Mutating an antibody Fv against a bacterial cytoskeletal protein

A site made largely of polar loops is awkward to bind, because every charge and hydrogen bond donor that a binder covers gives up water and needs a partner in return. That was the problem set for an antibody Fv by a bacterial polymer-forming cytoskeletal protein, of which this sequence may be a single domain. All structures and binding effects here came from computation, not measurement.

Target: MAEFKLDGRMKVKTLKENFKNSFGATLRVYKSITCKGAFADENATLASIRAEGTKGGELVVKGNIKVGNFENKIAELYGIGVQVANADNSALADNDITISAAGK

Starting Fv: VH: QVQLVQSGAEVKKPGASVKVSCKASGYTFTRTVMHWVRQAPGQGLEWMGYIDPADGEAKYNEKFKGKATMTSDTSASTAYMELSSLRSDDTAVYYCAREKGRRGTGFAYWGQGTTVTVSS VL: DIVMTQSPSTLSASVGDRVTITCKASQSVLNLLAWYQQKPGKAPKLLISDATKLQSGVPSRFSGSGSGTEFTLTISSLQPDDFATYFCQQNTPLSSTFGQGTKLEIK

Backbone model:
Amino acid sequence: MAEFKLDGRMKVKTLKENFKNSFGATLRVYKSITCKGAFADENATLASIRAEGTKGGELVVKGNIKVGNFENKIAELYGIGVQVANADNSALADNDITISAAGK
Amino acid sequence: QVQLVQSGAEVKKPGASVKVSCKASGYTFTRTVMHWVRQAPGQGLEWMGYIDPADGEAKYNEKFKGKATMTSDTSASTAYMELSSLRSDDTAVYYCAREKGRRGTGFAYWGQGTTVTVSS
Amino acid sequence: DIVMTQSPSTLSASVGDRVTITCKASQSVLNLLAWYQQKPGKAPKLLISDATKLQSGVPSRFSGSGSGTEFTLTISSLQPDDFATYFCQQNTPLSSTFGQGTKLEIK
């Protein structure tokens, strides 16, 4: 099962690349937890865009995690919004499938 | 579960302002934006914009910039929309609406609507 | 801005008919497209999200298809309860736009 580790030092660009390389799916990263408005700055670190009151920290991203649970965990740790899309970014993936399945 | 309750009907004269409220319950208020949708008598639905309670920023349909002001009070789990300088063509039903989740697909939850009537 | 063009504006049909309503976007909206039914005096009711996903409690005679720029709502066998106005809606992270509506009338 593919996986990778993230923490606050990781740039948004690197997070998106690691997600794509590990699972084949496209990760959309927003500044706001609501997934509305602008995408997060790709050159910013996760720590620098982390919302006040969140702890940040380390997360091991495993391919067997459901899309909805992954998106909720990022919101909890960093207070930012993410959405998992399919490989060619043509549709958002269902919350109830795994992130590995979203990439196929 | 999720419930959106709007303030009652308003009758106003031209030139006045009105502030419509939308009280949310059954979910974490700051996790989704609150949309506002207008429907004039006999007409279709018009998206007016949203308020993002996570950061307090609003996004407006260009048509309603300067007419509508959208805010929220996170301690009260309430969104507000104020309409200024009312004219008779602002007469409409105004809805608050929320998406099912952070995915931005379809408004699954709607307030009951607030009728604003502007008459001279 | 993304323009949503809905056709037809009015549709006359009989109970039991198969009806199709089309919605075209001026640019790709991925699958971020919803369909609503609205009856007079009521808030809109979400029928279909994500272009194809039928909402809980919505009859299976309703279906949605399409992605990108062209989308279709189909009612496979029209029932008396289905006479209403239907709206498509794109809802991206930056904006939302409704189609102008299709009034479905009894023939």

Numbering runs sequentially along each chain. H: and L: mark the heavy and light chains, and residues without a prefix belong to the target.

In the starting model, H:V33, H:Y50, H:E99, L:N91 and L:T92 surrounded K36, while H:D52 hydrogen bonded to S32 and T34. CDR-H3 reached E71 and N72 on a helix, and CDR-L1 lay against the loop from S90 to L92.

The first step combined R to I at position H:31, in CDR-H1, with P to E at position L:93, in CDR-L3. The arginine had rested on I33, and the proline had lain against Y30 with a main-chain hydrogen bond to G37. The pair was predicted to help binding and became the working design. H:I31 only grazed I33 and T34, whereas L:E93 kept the proline's contacts, reached F39 and formed a salt bridge with R28. That charge pair was a plausible source of the gain, though neither mutation was tested alone.

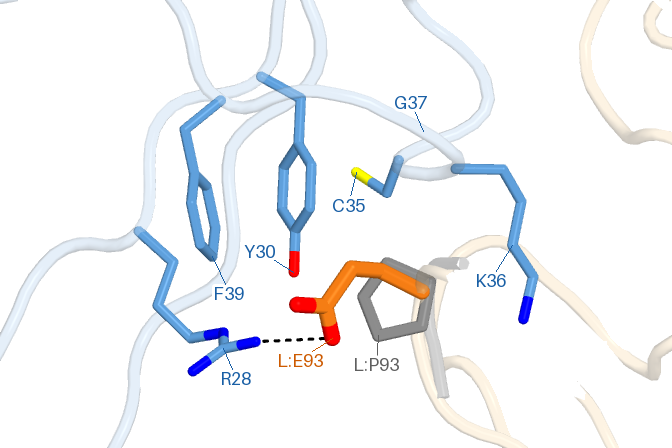
P to E at L:93 beside R28, Y30, G37 and F39, with the old side chain gray, the new one orange and target residues blue. Only one of the repeated predictions is pictured each time, with dashes for its possible hydrogen bonds; the discussion ignores those that don't recur across predictions.

Next came G to Y at position H:104 and L to M at position L:32. The glycine had brushed K36 and Q83, and the leucine had packed against L92. The resulting binder likely ranked alongside the working design, which was left unchanged. H:Y104 hydrogen bonded to Y30, Q83 and the C35 backbone and pressed against K36, Q83 and L92, while L:M32 left L92 and scarcely reached R28. A gain at one position may have offset a loss at the other.

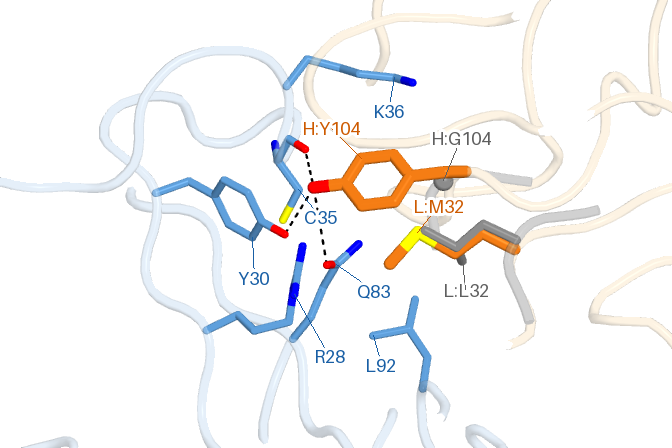
G to Y at H:104 and L to M at L:32, with R28, Y30, K36, Q83 and L92.

Q replaced Y at position H:50, in CDR-H2, where the tyrosine had lain along K36 and hydrogen bonded to the G37 backbone. In predicted binding this was a setback, and the tyrosine stayed. H:Q50 made only glancing contact with K36. Glutamine can hydrogen bond too, but presumably lacked the ring's reach and flat surface.

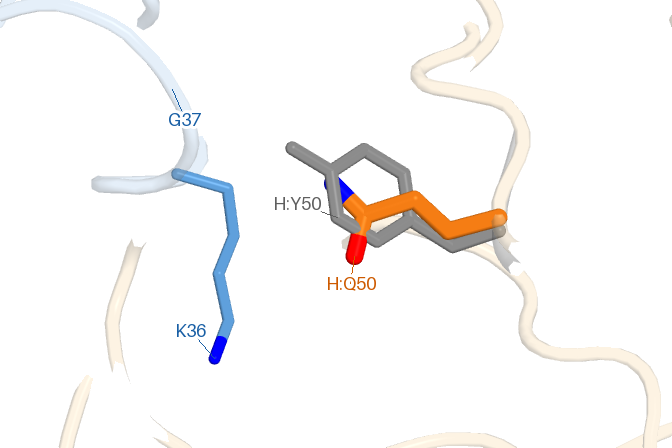
Y to Q at H:50, beside K36 and G37.

The following step changed E to H at position L:93, exchanging the glutamate that paired with R28 and touched Y30 and F39. The working design was predicted to be outperformed, and the histidine was carried forward. It hydrogen bonded to R28 and retained both the packing and the main-chain bond to G37. A compact polar ring probably suited the aromatic neighbours better than a carboxylate, which is costly to strip of water.

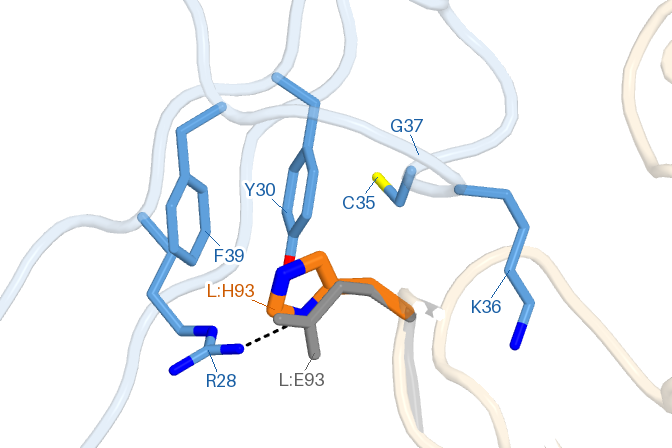
E to H at L:93, among R28, Y30, G37 and F39.

N to S at position L:91 shortened a CDR-L3 side chain that had hydrogen bonded to K36. This variant was expected to bind less avidly than the working design and was dropped. Serine found no lasting contact, and a bond from L:N31 to the L92 backbone also vanished. The hydroxyl was probably too short to reach the lysine.

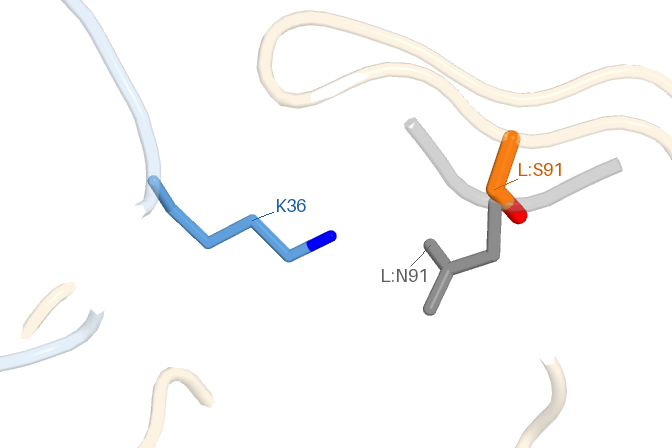
N to S at L:91, next to K36.

H to I at position L:93 put a branched hydrocarbon where the histidine had engaged R28, Y30, F39 and G37. It hurt computed binding badly and was not kept. Isoleucine still met Y30 and F39 but lost the bonds to R28 and G37, while L:N91 and L:T92 let go of K36 and L:L94 left G37. Branching so near the backbone may have displaced this whole stretch of CDR-L3.

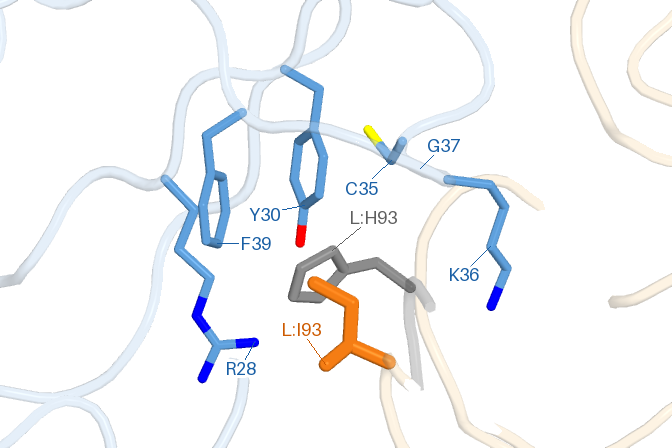
H to I at L:93, with R28, Y30, K36, G37 and F39.

Another step tried N to Y at position L:91, again replacing the amide that bonded to K36. With it, the binder likely ranked far below the working design, so the asparagine remained. L:Y91 bonded to K36 only through its backbone. CDR-H3 also changed partners, gaining bonds to the I33 and L92 backbones while H:R103 lost those to E71 and N95 and H:R102 stopped packing against I33. Since both smaller and larger residues fell short, asparagine's length seemed to matter.

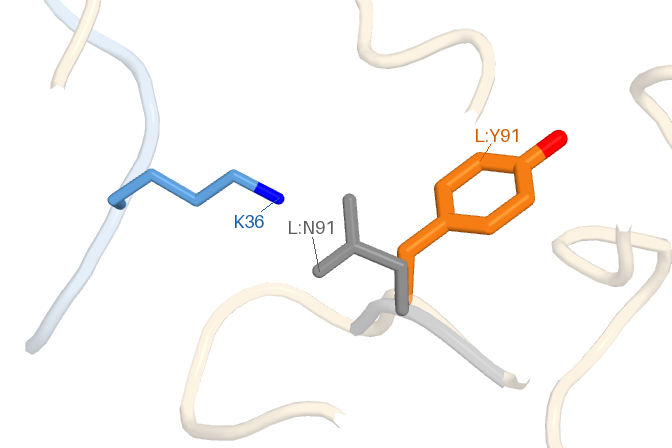
N to Y at L:91, next to K36.

Y to L at position H:50 was then paired with R to N at position H:103. The tyrosine had held K36 and G37, and the arginine had formed a salt bridge with E71 and bonded to N95 and the A93 backbone. In modelled binding this was a large step backward, and both were discarded. H:L50 had no stable contact, H:N103 hydrogen bonded to E71 and A93 but missed N95, and H:R102 came away from I33 and T34. Losing the ring and losing the charge could each have contributed.

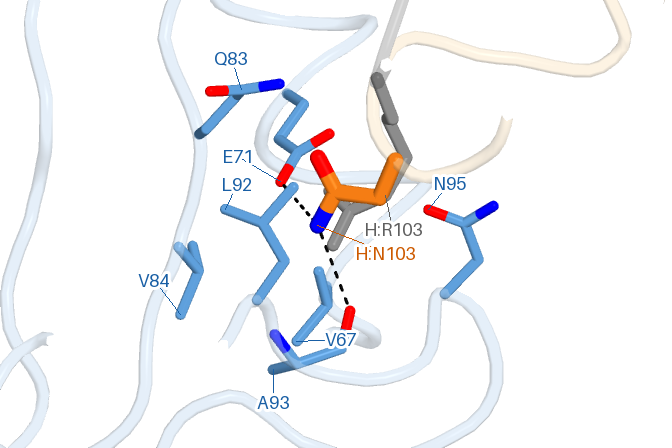
R to N at H:103, with E71, L92, A93 and N95.

I to S at position H:31 altered a residue that only skimmed I33 and T34. The working design was predicted to remain the better binder and kept its isoleucine. Serine retained a faint touch on T34. Such marginal contacts did not explain the difference.

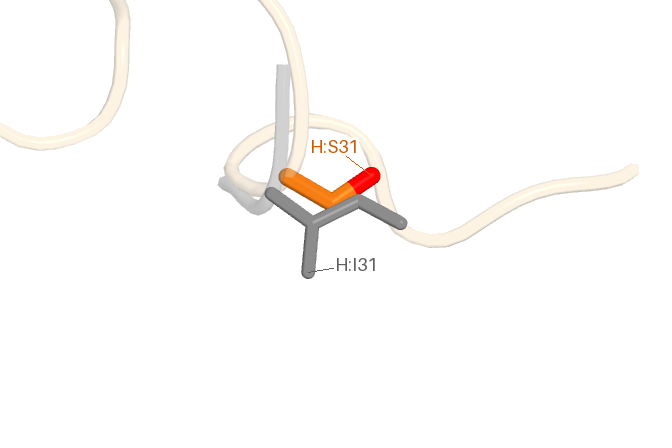
I to S at H:31, with no target residue near enough to be drawn.

In CDR-H2, A to L at position H:54 came with D to Q at position H:55. The alanine had sat at the fringe of S32, I33 and T34, and the aspartate just reached S32. The variant was expected to bind less tightly than the working design and was set aside. H:L54 settled on I33 and H:Q55 grazed K31 and S32, but H:D52 lost its packing on T34, as did L:L94 on G37. The added bulk may have nudged the target loop.

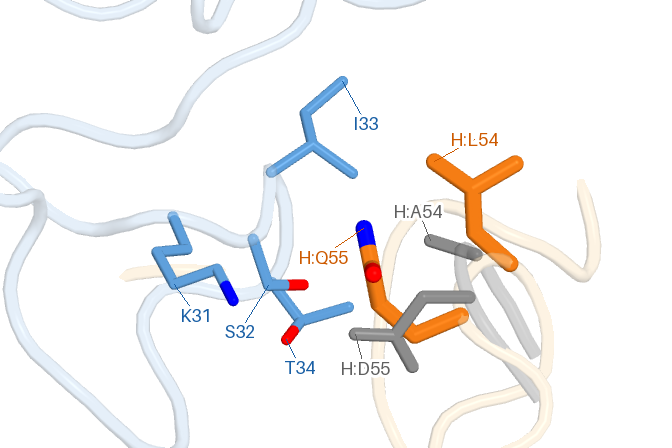
A to L at H:54 and D to Q at H:55, beside K31, S32, I33 and T34.

Y to L at position H:50 returned, now with A to D at position H:54, replacing the ring on K36 and G37 and the alanine bordering S32 to T34. Together they were computed to hurt binding, and neither was retained. H:D54 bonded to S32 and the I33 backbone and leaned on I33, but H:L50 again found no partner and L:L94 left G37. The new bonds apparently could not make up for the tyrosine.

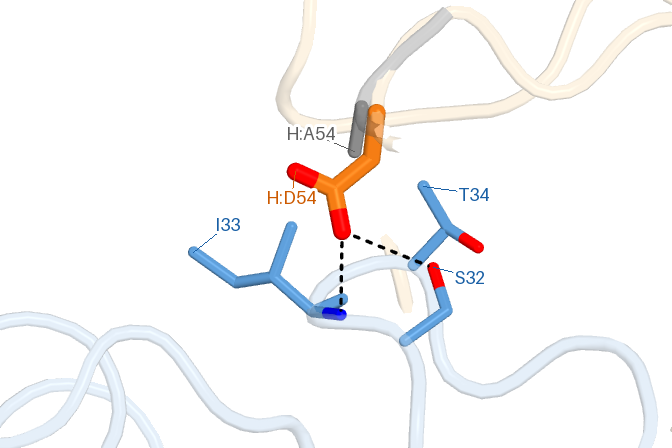
A to D at H:54, beside S32, I33 and T34.

The next step joined G to R at position H:101 with L to Y at position L:30. The glycine had made no consistent contact, and the leucine had rested on S90. This binder likely ranked below the working design and went no further. H:R101 gained a hydrogen bond to N72 and L:Y30 still lay on S90, so the contacts offered no clear cause.

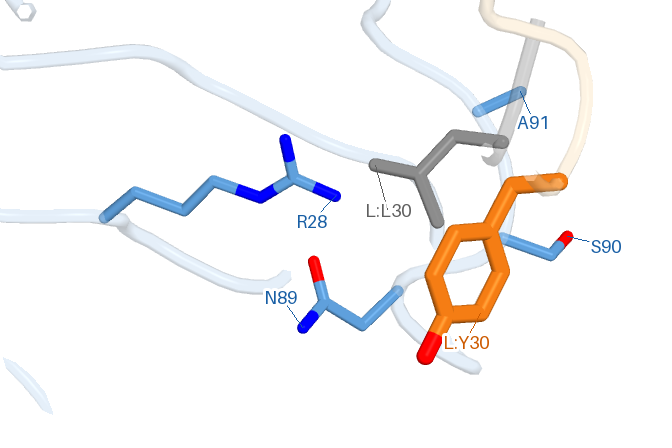
L to Y at L:30, with R28, N89, S90 and A91.

R to Y at position H:102 was combined with H to W at position L:93. The arginine had covered I33 and T34 and bonded to N72 and, through its backbone, Q83. The histidine had bonded to R28 and G37 beside Y30 and F39. Predicted binding fell back, and the working design stood. H:Y102 engaged only E71 and N72, L:W93 packed against R28 without bonding to it, and L:L94 slipped off G37. Either mutation could have been responsible.

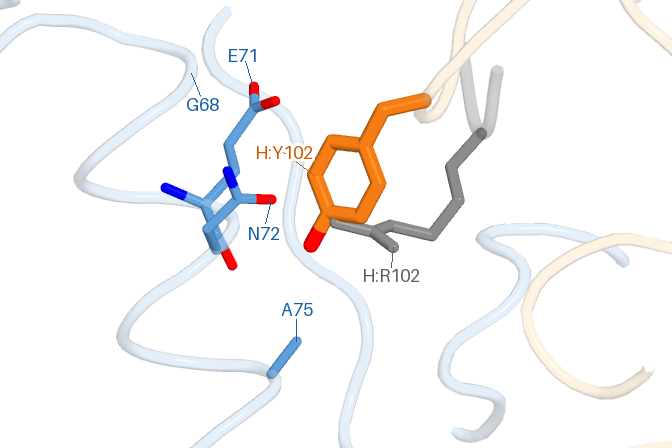
R to Y at H:102 near G68, E71, N72 and A75, with the old binder laid onto the new pose.

K to R at position L:53, in CDR-L2, changed the salt-bridge partner of D94. The prediction was that the working design would be matched, and the lysine stayed. Arginine made the same bridge, suggesting that the charge mattered more than the shape carrying it.

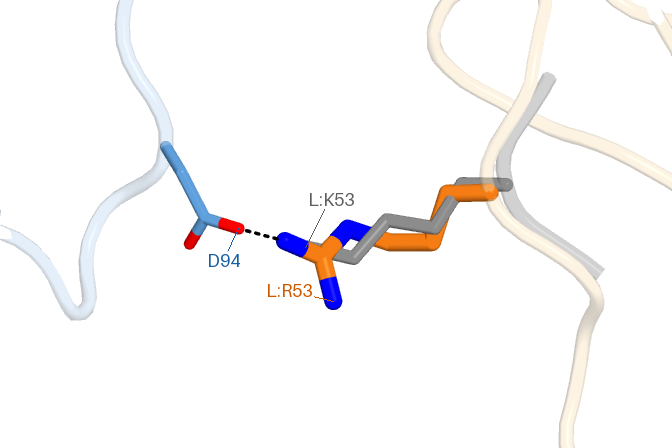
K to R at L:53, opposite D94.

H to Y at position L:93 enlarged the ring that had bonded to R28 and nestled against Y30 and F39. This binder was expected to bind far less avidly than the working design and was rejected. Tyrosine kept the aromatic packing and the main-chain bond to G37, but like tryptophan it merely pressed on R28 and cost L:L94 its contact with G37. Larger rings probably crowded the loop.

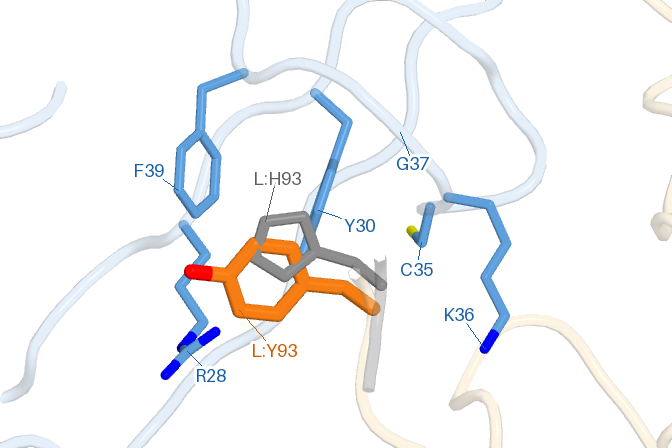
H to Y at L:93, among R28, Y30, G37 and F39.

L to E at position L:30 put an acid in CDR-L1 where leucine had touched S90. In predicted binding it was an improvement over the working design, and it was kept. Glutamate packed along S90 and A91 and formed a salt bridge with R28. It likely supplied the countercharge that R28 had lacked since L:93 became histidine.

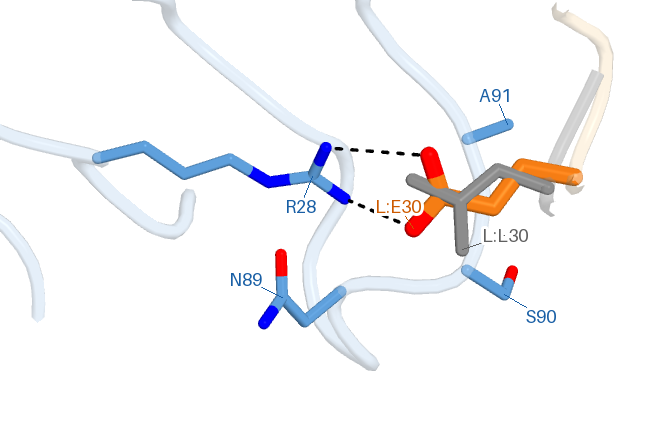
L to E at L:30, with R28, N89, S90 and A91.

The best design overall thus carried H:I31, L:E30 and L:H93. It was predicted to bind far better than the starting Fv, with a confidently modelled interface. In that model R28 paired with L:E30 and no longer bonded to L:H93, which made an additional bond to the G37 backbone, while H:R103 kept only its packing against N95.

Final Fv: VH: QVQLVQSGAEVKKPGASVKVSCKASGYTFTITVMHWVRQAPGQGLEWMGYIDPADGEAKYNEKFKGKATMTSDTSASTAYMELSSLRSDDTAVYYCAREKGRRGTGFAYWGQGTTVTVSS VL: DIVMTQSPSTLSASVGDRVTITCKASQSVENLLAWYQQKPGKAPKLLISDATKLQSGVPSRFSGSGSGTEFTLTISSLQPDDFATYFCQQNTHLSSTFGQGTKLEIK

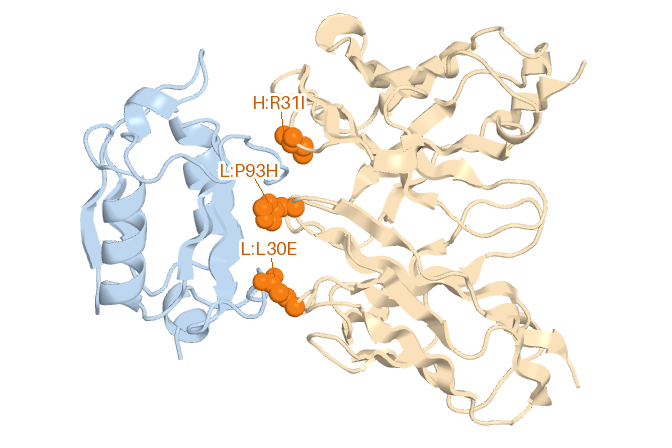
The whole final complex, with the target pale blue, the binder pale orange and side chains that differ from the start as orange spheres.

The predictions favored a binder built around K36 and G37, with a tyrosine ring at H:50 and an asparagine at L:91, supported by H:V33, H:D52 and H:E99, which were never varied. They preferred a compact polar ring at L:93 against Y30 and F39, and an acid at L:30 for R28. Either lysine or arginine served at L:53 opposite D94, and isoleucine did better than serine at H:31. The arginines at H:102 and H:103 seemed worth keeping, though they were replaced only in paired mutations. The changes to avoid were removing the H:50 ring, resizing L:91, and putting a branched or large aromatic side chain at L:93. New contacts elsewhere did not improve predicted binding when the hold on K36 and G37 loosened.